Scientist: The target is a YraN family protein from Thermosynechococcus: MRHVGDRGEAVVAAWLQTQRCQILAQNWSCPWGELDIVACDSEGAVHFVEVKTRRSHNWDSDGLGAISPSKQRRLILAAQAFLECQPQWQDRPCCFDVALVRYRAGTYRLHRYLEHAFTLDFTN

The starting design is a 66-residue minibinder: ERFRAGYMSSSQLRWVYEEYVYEFARELARAGDREGARRILERVIRYAKNPGRRRYFEALQREFLQ

Folding the sequences together gives this model.
């Protein structure tokens, strides 16, 4: 890609590979949801990573790393749909993560990576 | 094989998914997207690993999709 540095997701995927993760999918979609990055870590667990990119340092309006209940539901639906298409990973432990990316002057940079950004024990 | 704290099993994910797919199908049907609701339930039925859960979703499909 000629402008690989223009996308926050590409920065996060590259960072995950430095953490010894295998990228299983990027921008995967189904009729009811989308997954930004799917990765398998070195211990065999599957990470569903949501990438949040901001042009400024202001993360206050959404809360740092917060995922709305409706977005969480769509991520869960998409994650299960992905696993149904991927038999070799469908029985692995999994979690949902958030990567916070800052965009500044044409540059995307990973600001924070939040493992286990939400769990399936929902009280919302 | 060890389980790491904060991770969920495939069974836990599937259980929550099945709960949410019912609610999502209802949302689609209320919004007038009966075709979308039908497709979601068909997929759940197709991939259900437990015959009782499959029959449960088949009954739900009949109940509100006519």

Where do they meet?

Colleague: The binder's opening loop runs beside a target strand, with binder M8 pairing backbones with target C94. Its first helix lies against the target helix bearing R73, I76, L77 and Q80, while its second reaches target W32, A81 and E84. All structures and binding effects here, however plausible, are computed rather than measured.

Scientist: Call the best design so far the parent, and let every change refer to the binder. Is the Y7A variant going to bind worse?

Colleague: Yes, it is predicted to be worse. Binder Y7, in the opening loop, rests against target A45, C94, C95 and H116 and hydrogen-bonds to H47 and E115. Alanine probably leaves too little side chain for that surface, and the variant cannot be placed reliably.

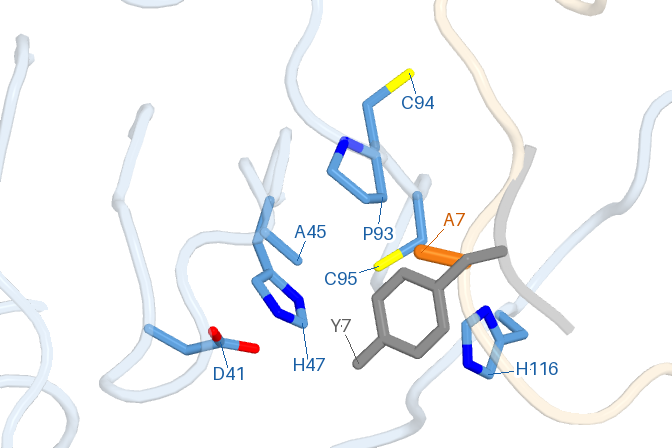
Y7A near target A45, H47, C95 and H116, with the old side chain gray, the new one orange and target residues blue. Here and below, any dashes link polar atoms that lie close in one sampled model; the text counts only contacts that most of the models share.

Scientist: Suppose E27T, R43L and K49T were present. Would this be a poorer binder?

Colleague: Yes, a poorer one in the predictions. In the parent, first-helix E27 grazes target R73, second-helix R43 forms a salt bridge with target E84, and loop residue K49 hydrogen-bonds to target Q90. The variant's position is uncertain, and no single change can take the blame.

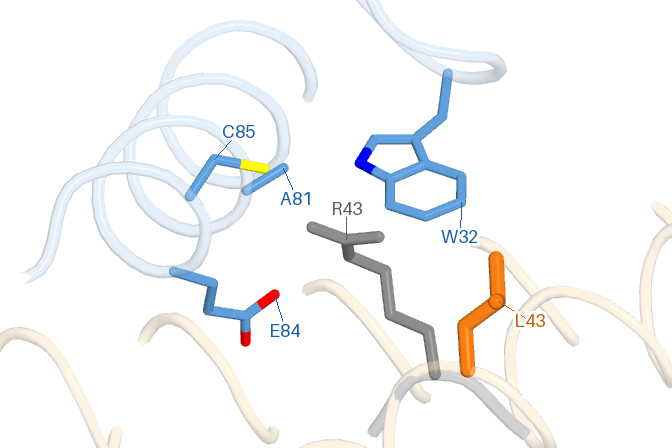
R43L near target W32, A81 and E84, with the variant laid onto the parent's pose.

Scientist: In what direction, if any, would Y20I move binding?

Colleague: Upward, by prediction, so this becomes the parent. On the first helix, tyrosine touches target R73 and I76; isoleucine keeps both and adds L77. A compact, branched hydrophobe seems to fit between the helices better than a ring.

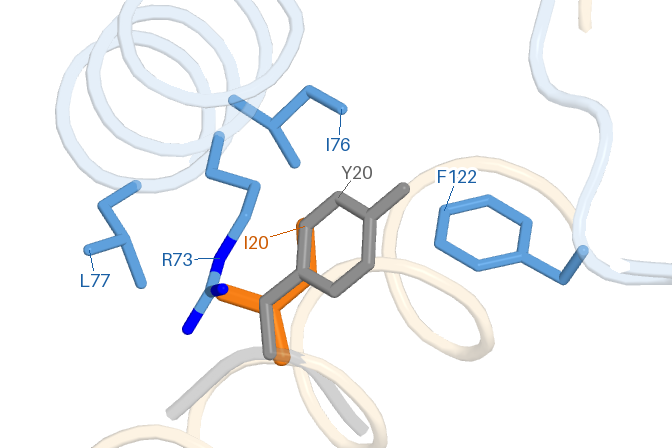
Y20I beside target R73, I76 and L77.

Scientist: How does Y7L stack up against the parent?

Colleague: Roughly level in predicted binding, so the parent stays. Leucine gives up tyrosine's hydrogen bonds, here to target D41 and E115, but still covers target A45, P93, C95 and H116. Taken with alanine, this suggests that covering the patch matters more than those bonds.

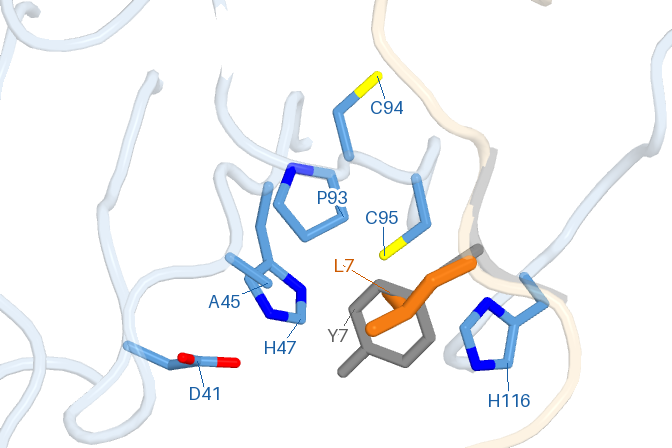
Y7L beside target A45, P93, C95 and H116.

Scientist: Is a variant with M8N, L13W and R39V going to bind worse?

Colleague: Yes, far worse as modelled, with no dependable placement. In the parent, loop residue M8 nestles against target C94, F96 and L120, first-helix L13 meets target F96, and second-helix R39 brushes target W32. A polar asparagine or bulky tryptophan may suit the hydrophobic patch around F96 poorly, but the trial separates none of the changes.

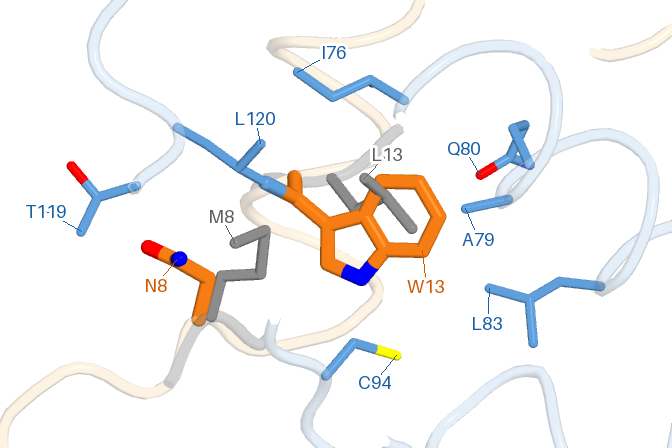
L13W and M8N among target I76, Q80, C94 and L120.

Scientist: Suppose R14M were present. Would binding suffer?

Colleague: Yes, it is expected to. Binder R14, on the first helix, pairs with the negative charge of target E84, whereas neutral methionine only skims target Q80. Binder R43 also loses its bridge to E84, and binder K49 its bond to target Q90, so the cost may extend beyond one side chain.

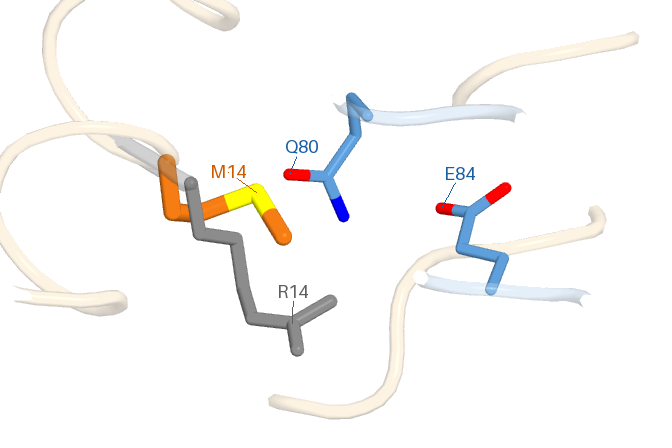
R14M near target Q80 and E84.

Scientist: Which way, if any, would I20S move binding?

Colleague: Downward, the prediction says. Serine still touches target R73 but lets go of I76 and L77, probably being too small and polar for them. Elsewhere, binder F24 gains target R74, while binder K49 loses its bond to target Q90.

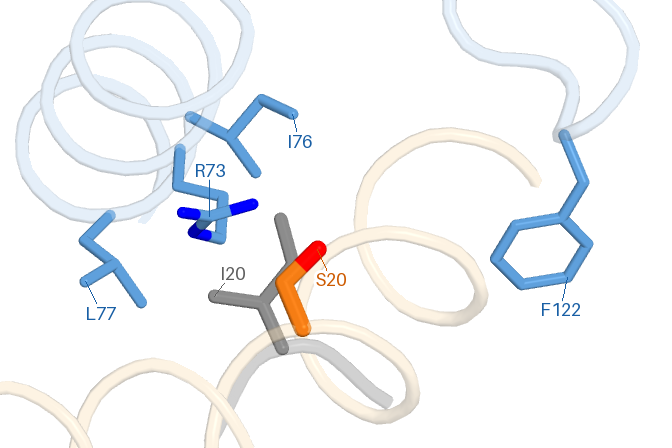
I20S beside target R73, I76 and L77.

Scientist: How does Y17E compare with the parent?

Colleague: Far behind it in computed binding. Binder Y17, on the first helix, lies across target L77 and Q80. The glutamate variant has no trustworthy placement; plausibly, a charge is a poor substitute for a broad ring against leucine.

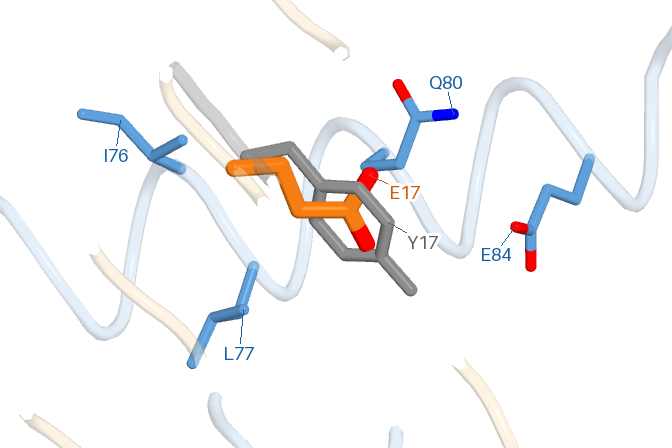
Y17E near target L77, Q80 and E84.

Scientist: Is I20V going to bind worse?

Colleague: No, it is predicted to bind better, and it becomes the parent. Valine reaches target R73, I76 and L77 just as isoleucine does, although binder K49 loses its bond to target Q90. The contacts don't explain the gain; perhaps the shorter hydrophobe fits more easily.

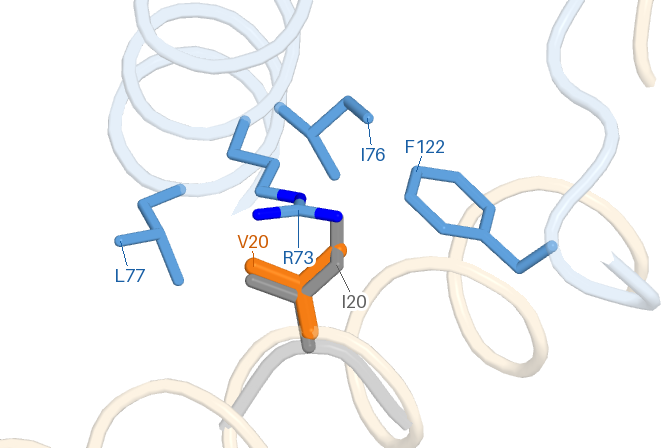
I20V beside target R73, I76 and L77.

Scientist: Suppose Y7Q, M8L and I40F came together. Would that make a poorer binder?

Colleague: Yes, a far poorer one by prediction. Binder Q7 only grazes the patch tyrosine covers, while L8 keeps methionine's contacts. On the second helix, F40 retains target W32 but loses L77. Binder F24 also leaves W32, binder V44 arrives there, and binder R14 loses its bridge to target E84. The larger ring may shift the helices, though it isn't tested alone.

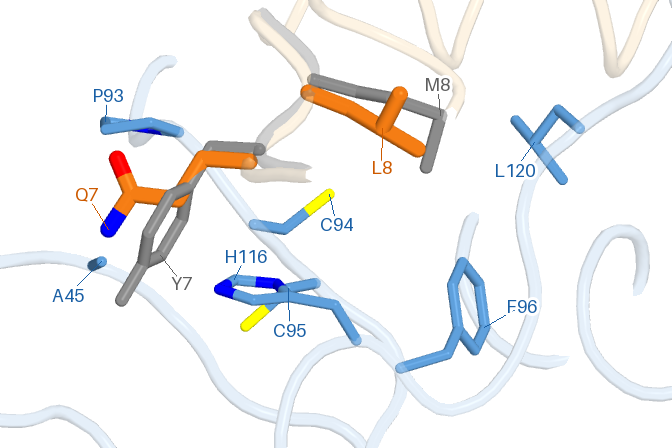
M8L and Y7Q near target C94, C95, F96 and H116.

Scientist: In what direction, if any, would R43D take binding?

Colleague: Sharply downward, as computed. Binder R43 leans on target W32 and A81, hydrogen-bonds to the A81 backbone and bridges to E84. Aspartate keeps only the W32 contact. It is short, cannot donate that hydrogen bond, and probably repels E84.

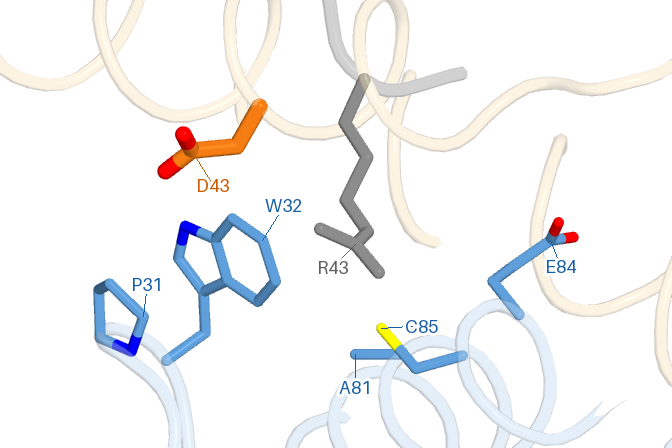
R43D near target W32, A81 and E84.

Scientist: How does a variant with Y7Q, M8L and V16I stack up?

Colleague: Ahead in predicted binding, so all three carry forward. Binder Q7 touches target P93 and H116, without tyrosine's bond to E115. Binder L8 keeps the backbone bond to target C94 but loses methionine's packing. First-helix I16 meets target I76, L120 and F122, as valine does, and may fill that hydrophobic space better. The same loop changes fare badly alongside I40F, so the accompanying change matters, but V16I is never isolated.

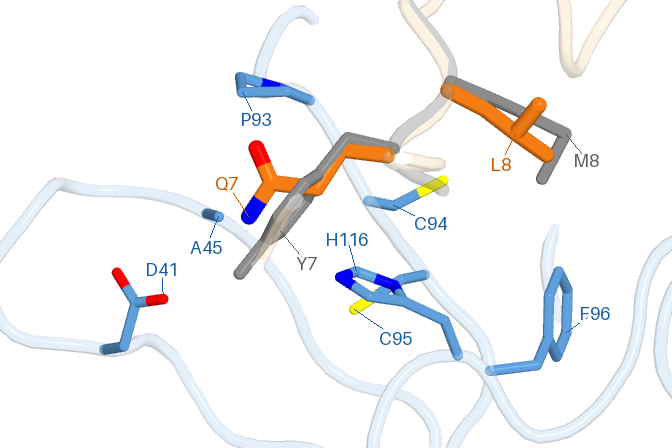
Y7Q and M8L near target P93, C94 and H116.

Scientist: Is K49R going to bind worse?

Colleague: Yes, far worse in the predictions. Lysine only brushes target Q90 and D91, while arginine gains a hydrogen bond to the first and a salt bridge to the second. Binder E23 does lose its bridge to target R73, but the contacts don't account for so large a drop.

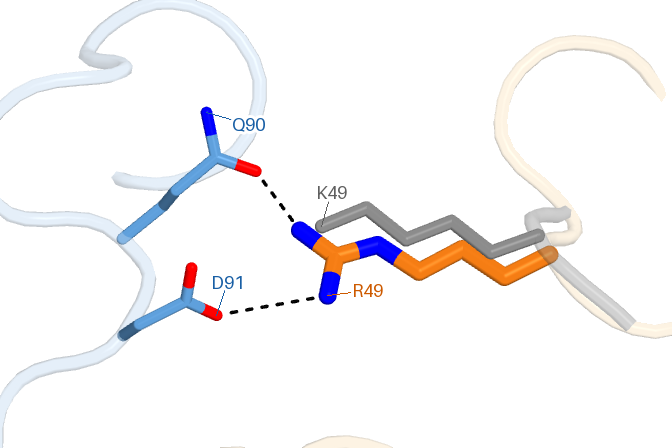
K49R near target Q90 and D91.

Scientist: Suppose F24I, R43D and K49R were combined. Would binding be poorer?

Colleague: Yes, poorer as modelled. First-helix F24 rests on target W32, R74 and L77, whereas isoleucine just skims R73 and L77. Binder D43 keeps only target W32, and binder R49 makes a backbone hydrogen bond to target E84. Binder R14 switches from E84 to target D91, suggesting a rearranged interface in which individual effects can't be separated.

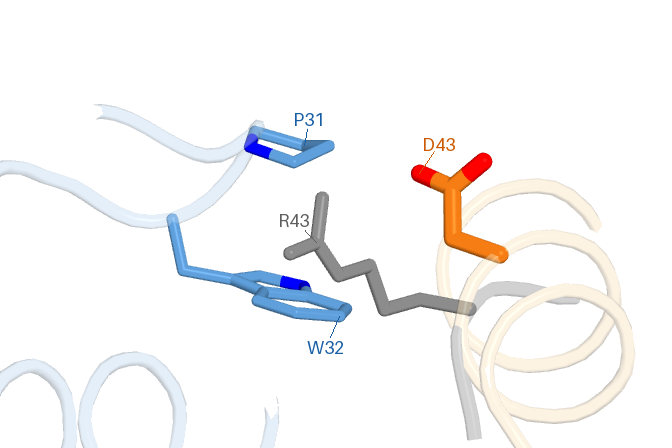
R43D near target P31 and W32, with the parent laid onto the variant's pose.

Scientist: Where, if anywhere, would S10A, E18K and K49R move binding?

Colleague: Steeply downward, by prediction. On the first helix, A10 touches target D91 as serine does, and position 18 has no lasting contact either way. Binder R49 settles against target E84, while binder R14 again trades E84 for D91 and binder E23 loses target R73. K49R may contribute, given its result alone.

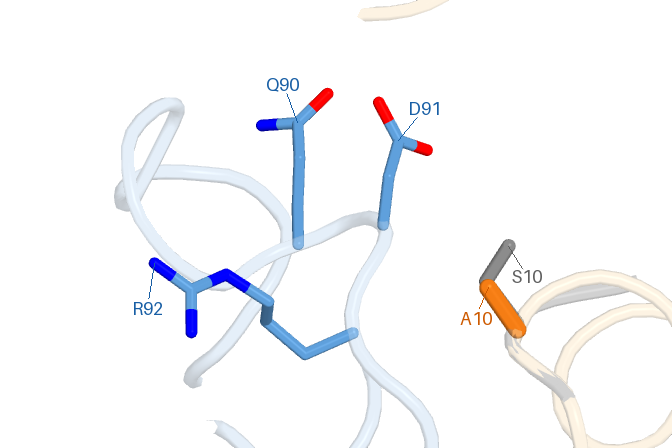
S10A near target Q90, D91 and R92.

Scientist: How does V20I stack up against the present parent?

Colleague: Far behind it in expected binding. Both side chains meet target R73, I76 and L77, so the contacts offer no explanation. The order agrees with the earlier comparison, and binder I16, a helical turn away, may now leave less room.

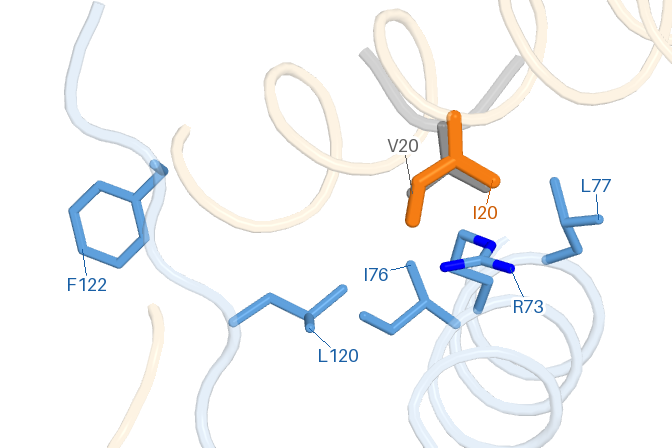
V20I beside target R73, I76 and L77.

Scientist: Which design is best overall?

Colleague: The one carrying Y7Q, M8L, V16I and Y20V relative to the start. It has a confidently modelled interface and is predicted to bind far better than the starting design. Its sequence is: ERFRAGQLSSSQLRWIYEEVVYEFARELARAGDREGARRILERVIRYAKNPGRRRYFEALQREFLQ

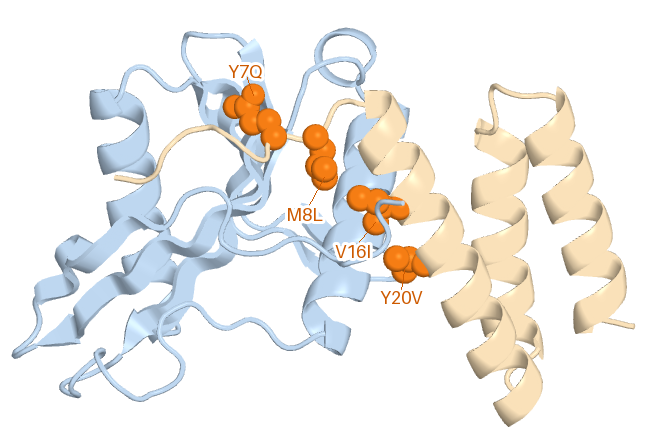
The whole final complex, with the target pale blue, the binder pale orange and side chains that differ from the start as orange spheres.

Scientist: What does this target want from a binder?

Colleague: The predictions favor a closely fitted hydrophobic face against target I76, L77, L120 and F122. At binder position 20, valine beats isoleucine, which beats both tyrosine and serine. The best design adds isoleucine at 16 and keeps L13, Y17, F24 and I40, the last two against target W32. Beside that face, the predictions favor arginines at binder positions 14 and 43, paired with target E84.

In the binder's opening loop, position 8 keeps its backbone bond to target C94. Position 7 accepts tyrosine or leucine, and glutamine alongside L8 and I16, but not alanine.

The predictions disfavor acids at binder positions 17 and 43, methionine at 14, and arginine at 49, despite its added polar contacts. Larger rings at 13 and 40 also deserve caution, though they appear only in combination with other changes.